The target is 2-C-methyl-D-erythritol 4-phosphate cytidylyltransferase from Caldicellulosiruptor saccharolyticus, an enzyme of isoprenoid precursor synthesis. The site lies along its C-terminal helix and nearby loops.

Target sequence: MRTFALVCAAGSGKRFGGSTPKQFLFLEDKMVIEYSLCVFENSPFIDGVVILIPNGYKNIGDVLKEKYKKVLFWDYGEDERAKTVKKGLELIKGMCDFVAIHDAVRPFIDLELIEKLILEVKSSFAVAPAVSAKDTVKYVVDGYVQNTIPRENVYLVQTPQVFKFDLIYGAYEKFEDTCFTDDLQYVEALGVKPKIVENSSLNFKITTKEDMIFAKAIVEQFLK

The starting design, an 88-residue minibinder with no reliably modelled position on the target: DDEDDAERRRRRREILDLLMQIMQKFRAYRSGGGGDGGLSPEEQRAAIRKLIRKLRNLLRAAAEDDPEFQRLKEAFDRLLDEVMEEIE

Predicted complex (target, then binder):
């Protein structure tokens, strides 16, 4: 039974500016993307990795493929995340039984998380890490609170999101004209109820300059 | 030594927890406030300031008797100054 990681790294960063995609910026001695690649490389539960990168970054793709043994190949992604994932699933079709779909800008996953996700997906067929809501959650319309949503039932989902391959591939085929916000939503649209594994807020997505500053501090002070 | 290492790990975990709380509230503040329970911008800033004060006090205390935490304090004080500038 084989599990591949599909690493989504094709984001251009248009909304936040900058000349270099955030996944390729350095956090100390490694690029953002390499932190999760190191985890996949060292995990006994990951058999292969495929990376989807932006156009114009062949040199980085080649370097990563040479540096990490489990990186089997890379290809260019698409202009939307959903299309990039669909392309990645096509590239690995028939090569694995499970796929872990991961955002390259979430560097702080760990080996324990990967183990939990891969063991869980064997029974649930769809699983993702999530963090429970810490603050009171309100439903608001036109600036007025309508009601309080019980926060114990509210989770903020992260990646890697792990699926039985045929399930997520079939969902992407069936809903190919829809751009849902995450991969769980594709299998939810089939009527599947994915499982959650509670995780740490440390697994945040780098989206702003301030996130990079926090990420650098974490690497320098806590991951050495 | 093992007890000292365990205490050092506990302090680092407490520091990391506070940093993550600050980051989460700062992200909510920057996004326009809808994600943190409907607090006003000023209430959001006050919450961030309180957490920053708590983290600075913890770092100061830890740095008085451990050089490792002195380096940590120097790095995080700079980070916290940047956050304070953004919310003021």

Every structure and outcome here comes from computer prediction, not experiment. Substitutions are always in the binder, and each trial is compared with the running best, which at first is the starting design.

## Trial 1: V83I

Suppose V83I is introduced: is binding predicted to drop? Yes, it is. The substitution adds a carbon to a branched side chain in the binder's third helix. Neither version is placed confidently on the target, so contacts cannot explain the drop. Val83 stays.

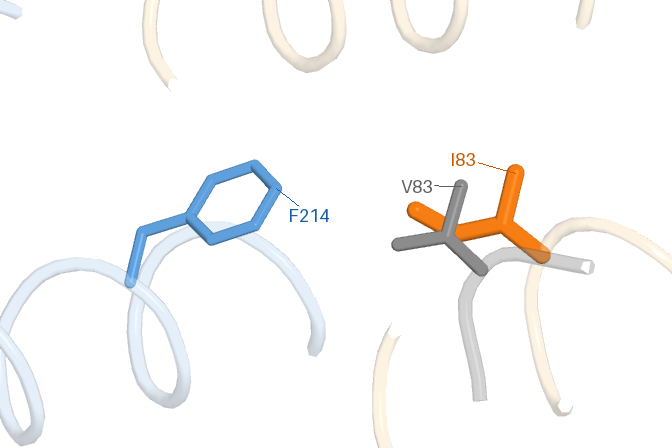
V83I is shown with the old side chain in gray, the new one in orange and the target's Phe214 in blue. Only one of the repeated predictions is pictured each time, with dashes for its possible hydrogen bonds; the description keeps to bonds found in a majority of the models.

## Trial 2: R12K

Is the R12K variant predicted to bind better than the running best, worse, or the same? Worse. Lysine keeps the positive charge in the binder's first helix but offers fewer hydrogen bond donors. With both placements uncertain, the cause is unknown. Arg12 stays.

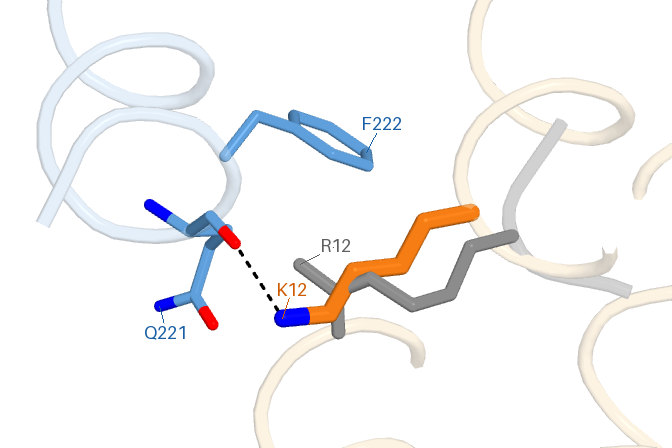
R12K is shown with the target's Gln221 and Phe222.

## Trial 3: I15S

What is the predicted consequence of I15S? Reduced binding. A hydrophobic residue in the first helix becomes small and polar, and serine tends to favor helices less. Either change could matter, but there is no dependable model of the complex to judge from. Ile15 stays.

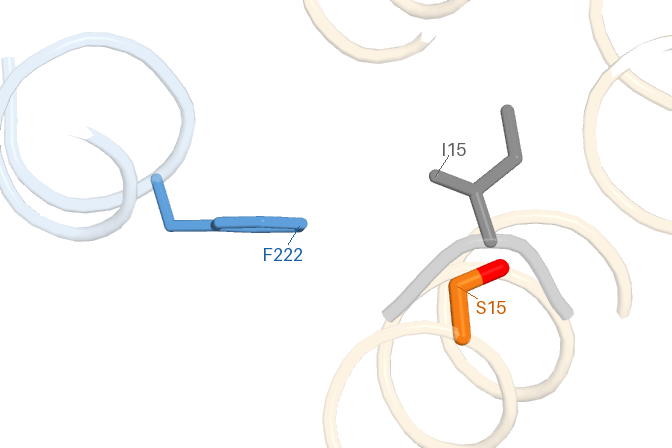
I15S is shown with the target's Phe222.

## Trial 4: F76I

Is the F76I variant predicted to bind more tightly than the running best? Yes, more tightly. The binder now has a credible position, with Ile76 in its third helix just grazing the target's Phe222. So light a touch hardly explains the gain; removing the bulky ring may help the helices settle against the target. F76I is carried forward.

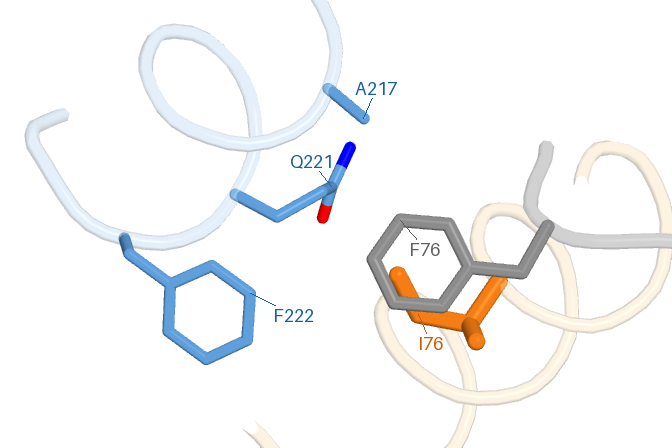
F76I is shown with the target's Ala217, Gln221 and Phe222.

## Trial 5: L72M

Is the L72M variant expected to lose affinity? No, it is predicted to gain a great deal. Both leucine and methionine, in the third helix, rest against the target's Gln221 and Phe222. The new contacts arise elsewhere: the binder's Ile15 and Ile76 press on the target's Phe222, and its Gln24 hydrogen-bonds to the target's Ser201. The more flexible methionine may let both helices seat more closely. L72M is kept.

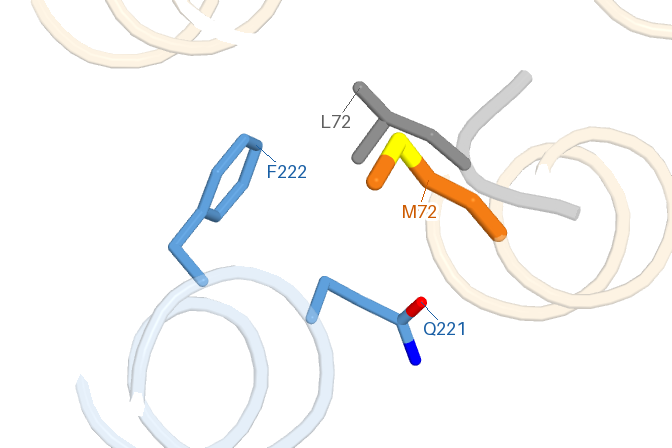
L72M is shown with the target's Gln221 and Phe222.

## Trial 6: M23K

Is the M23K variant likely to gain or lose affinity? A large loss is predicted. Met23, in the first helix, lies against the target's Phe204 and Phe214. Lysine keeps those contacts and adds a salt bridge to the target's Asp211, but the binder shifts. Its Gln24 loses the bond to the target's Ser201, and its Val83 leaves the target's Phe214. Its Glu86 also moves away from the target's like-charged Glu210.

A charge beside these aromatic rings probably costs more than the salt bridge repays. Met23 stays.

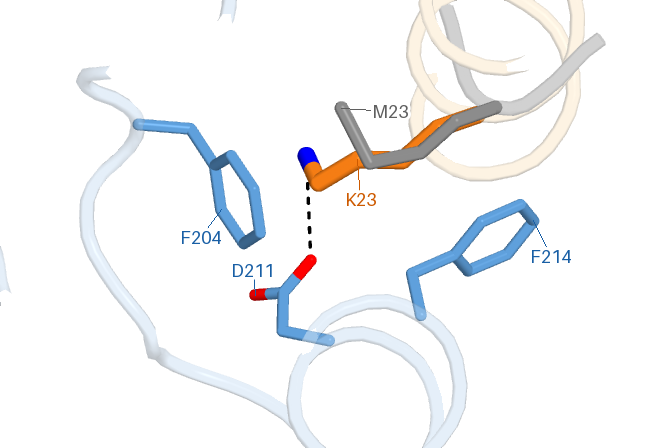
M23K is shown with the target's Phe204, Asp211 and Phe214.

## Trial 7: L79A

If L79A is introduced, is binding predicted to drop? No, it is predicted to rise. Leu79, in the third helix, contacts the target's Ile213 and Phe214, while alanine reaches only Ile213. The binder repositions: its Ile22 meets the target's Phe214, its Leu16 moves from the target's Phe222 to Leu202, and its Ile15 leaves Phe222. The hydrogen bond from its Arg12 switches from the backbone to the side chain of the target's Gln221.

The smaller residue seems to make room for a better overall fit. L79A is carried forward.

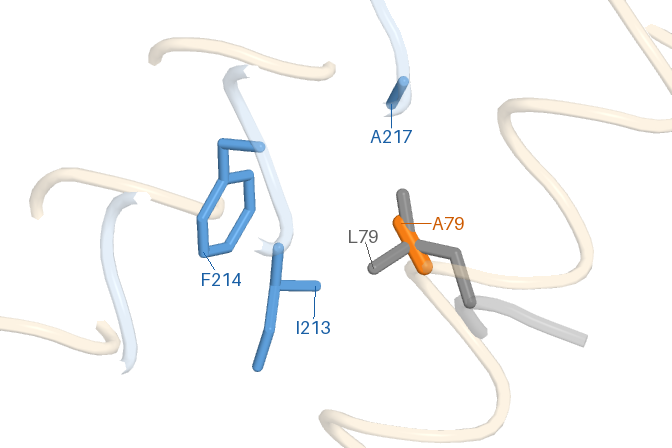
L79A is shown with the target's Ile213, Phe214 and Ala217.

## Trial 8: A75R

Is predicted binding better, worse or the same with A75R? Better. Ala75, in the third helix, touches only the target's Ala217. Arginine keeps that contact, lies along the target's Glu220, forms salt bridges with its Glu28 and Glu220, and hydrogen-bonds to the backbone of its Lys216. A long side chain with a positive tip appears well suited to this acidic patch. A75R is kept.

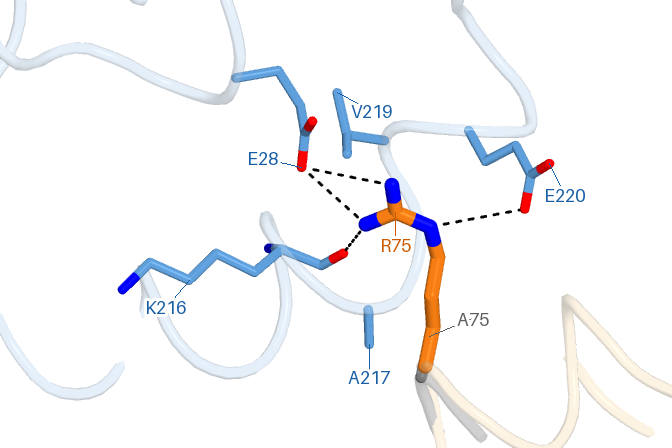
A75R is shown with the target's Glu28, Lys216, Ala217 and Glu220.

## Trial 9: R30L and E86I

What do R30L and E86I together do to predicted binding? They enhance it. In the first helix, Leu30 still leans on the target's Glu210 but lacks the salt bridge that arginine makes with it. In the third helix, Glu86 has no lasting contact, whereas isoleucine brushes the target's Glu210 and Ile213. Removing a negative charge near Glu210 could help, but neither substitution can be credited alone. Both are carried forward.

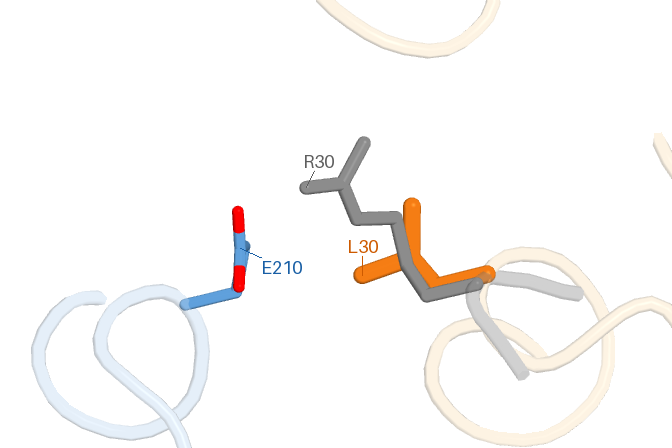
R30L is shown with the target's Glu210.

## Trial 10: E88N

Does the E88N variant bind more tightly in the prediction? No, about as tightly. This is the binder's last residue, in a loop, and neither side chain stays in touch with the target. That probably explains why removing its charge matters so little. Glu88 stays.

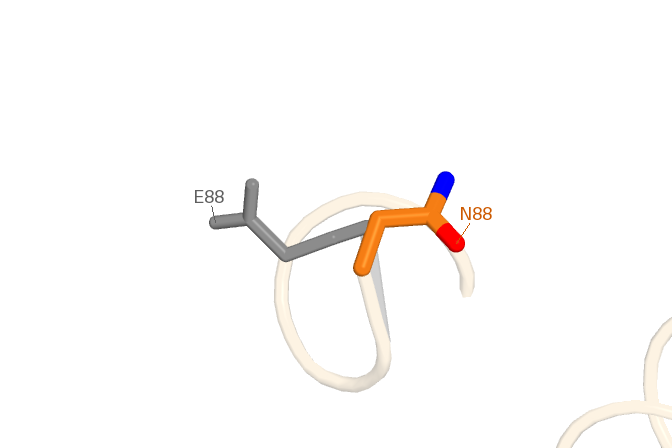
E88N is shown with no target residue near enough to draw.

## Trial 11: L19Q

Is the L19Q variant predicted to lose affinity? Yes, and by a wide margin. Leu19, in the first helix, sits against the target's Phe214. Glutamine only skims that ring and the target's Ala217, Ile218 and Gln221. The binder's Met72 gains contact with the target's Gln221, while its Arg75 comes off the target's Ala217. A polar amide is probably a poor match for this largely hydrophobic surface. Leu19 stays.

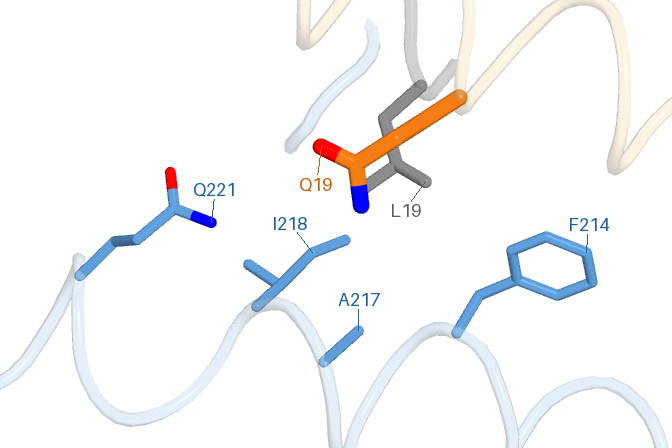
L19Q is shown with the target's Phe214, Ala217, Ile218 and Gln221.

## Trial 12: I86V

Is a gain or a loss of affinity likely with I86V? Neither; predicted affinity roughly holds. The shorter valine gives up isoleucine's faint contacts with the target's Glu210 and Ile213, and a hydrogen bond appears between the binder's Arg12 and the target's Gln221. Those faint contacts seem dispensable. The running best keeps Ile86.

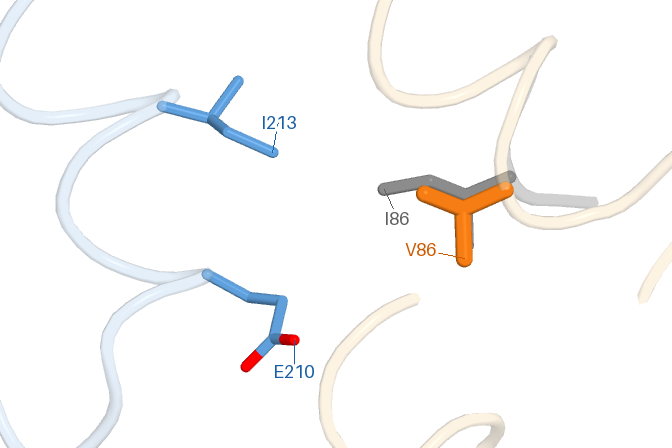
I86V is shown with the target's Glu210 and Ile213.

## Trial 13: R71Y

Suppose R71Y is made: is binding predicted to fall? No, it stays about level. Arg71, in the third helix, scarcely reaches the target's Glu220, whereas tyrosine packs against it. The binder's Arg12 also bonds to the target's Gln221, but its Arg75 loses both the salt bridge to Glu220 and the contact with the target's Ala217. Gains and losses may cancel. Arg71 stays.

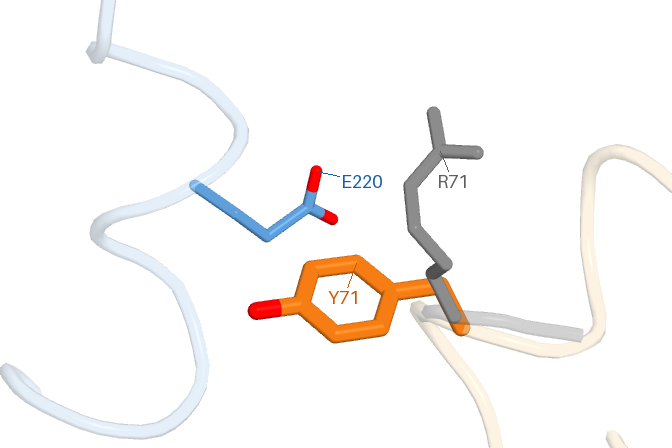
R71Y is shown with the target's Glu220.

## Trial 14: M23V

Is the M23V variant predicted to be better, worse or the same as a binder? Much worse. Methionine spans the target's Phe204, Asp211 and Phe214. Valine reaches only Phe214, and the binder's neighboring Ile22 loses its own contact with that ring. Since lysine is long but charged and valine is hydrophobic but short, the position seems to need both reach and a nonpolar character. Met23 stays.

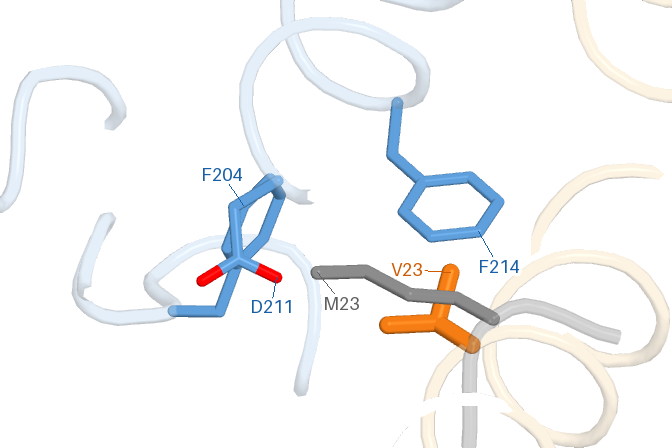
M23V is shown with the target's Phe204, Asp211 and Phe214.

## Trial 15: D1S and A28T

What is the predicted effect of combining D1S and A28T? Essentially unaltered binding. Position 1 is in the binder's opening loop and position 28 is in its first helix, and neither holds a contact with the target before or after. The bond from the binder's Arg12 to the target's Gln221 appears again, with no evident benefit. Neither substitution is kept.

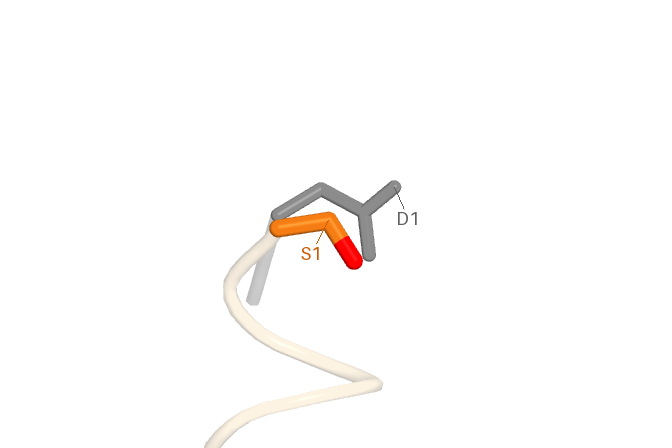
D1S is shown with no target residue within drawing range.

## Trial 16: E82M

Is the E82M variant expected to bind more tightly than the running best? No, far less tightly. Glutamate and methionine both lie against the target's Ile213 from the third helix, so the contacts do not explain the loss. A hydrophobic partner might look ideal for isoleucine, but the glutamate's charge may matter in some other way. Glu82 stays.

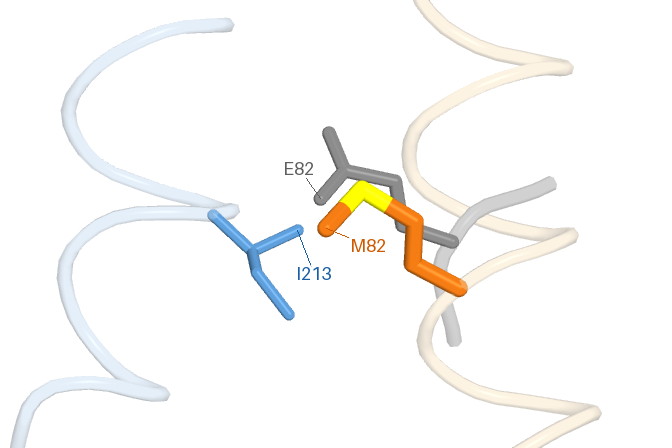
E82M is shown with the target's Ile213.

## Trial 17: L30A

Does the L30A variant lose predicted affinity? No, it is largely preserved. Alanine is too short to keep leucine's contact with the target's Glu210, which suggests that this packing contributes little. The running best keeps Leu30.

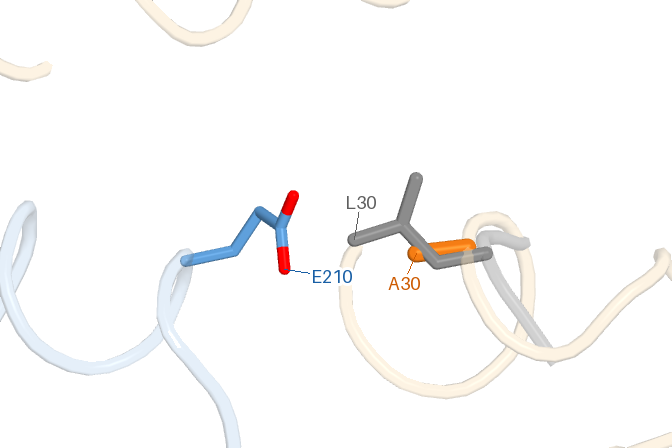
L30A is shown with the target's Glu210.

## Trial 18: M20K and L30E

Are M20K and L30E together likely to raise or lower affinity? They are predicted to lower it sharply. Before the change, the binder's Met20 covers the target's Ser201, Leu202 and Phe204, and its Leu30 touches the target's Glu210. Afterwards the binder can no longer be placed with confidence.

Lysine would bring a charge onto a mostly hydrophobic patch, and glutamate could repel Glu210. Either or both may be responsible, and neither is kept.

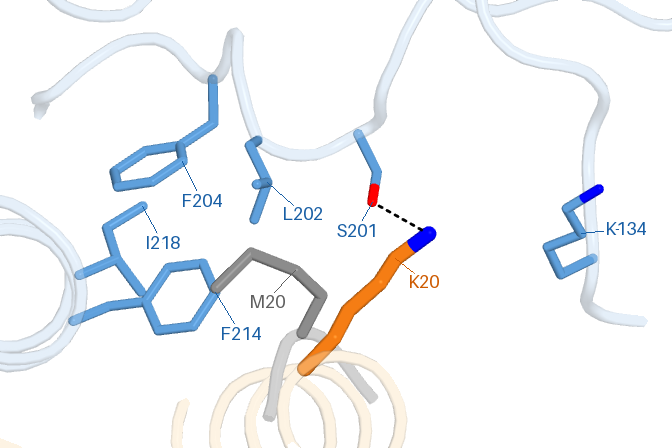
M20K is shown with the target's Ser201, Leu202, Phe204 and Phe214.

## What this target wants

The best design overall comes from trial 9 and carries R30L, L72M, A75R, F76I, L79A and E86I. It is predicted to bind far better than the starting design, through a confidently modelled interface.

Final sequence: DDEDDAERRRRRREILDLLMQIMQKFRAYLSGGGGDGGLSPEEQRAAIRKLIRKLRNLLRAAAEDDPEFQRMKERIDRALDEVMEIIE

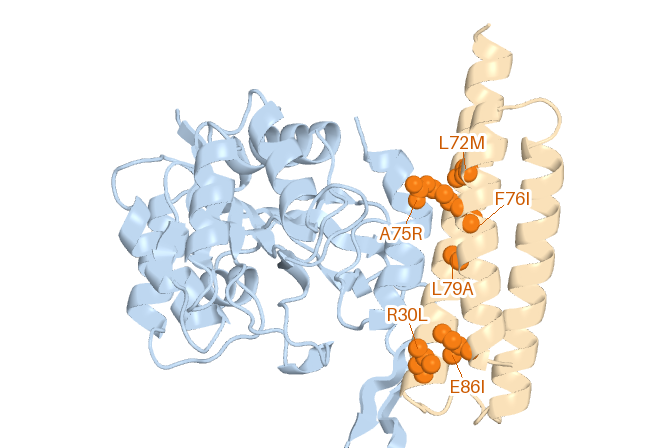
The whole final complex is shown with the target in pale blue, the binder in pale orange and the side chains that differ from the start as orange spheres.

The predictions favor a hydrophobic face built around the target's Phe214. The binder's Leu19, Ile22, Met23, Phe26 and Val83 gather on that ring, while its Leu16, Met20 and Met23 extend the face over the target's Leu202 and Phe204. Position 19 favors a nonpolar side chain, and position 23 a long, uncharged one.

In the binder's third helix, the predictions favor a small residue at 79, against the target's Ile213, and glutamate over methionine at 82. Methionine at 72 and isoleucine at 76 bring gains when introduced, although neither is a main contact in the final model.

Positive side chains meet acidic ones around this core. The binder's Arg75 pairs with the target's Glu28 and Glu220. Its Arg27, never varied, pairs with the target's Asp211 and bonds to the backbone of the target's Lys205. Binder positions 1, 28, 71 and 88 tolerate the changes tried, as do 30 and 86 when given smaller nonpolar residues.

The predictions argue against putting polar or charged groups into the hydrophobic face, shortening Met23, or combining lysine at 20 with glutamate at 30. They also caution against judging a substitution by its own contacts alone, since a new salt bridge can accompany a much poorer fit and a smaller side chain a better one.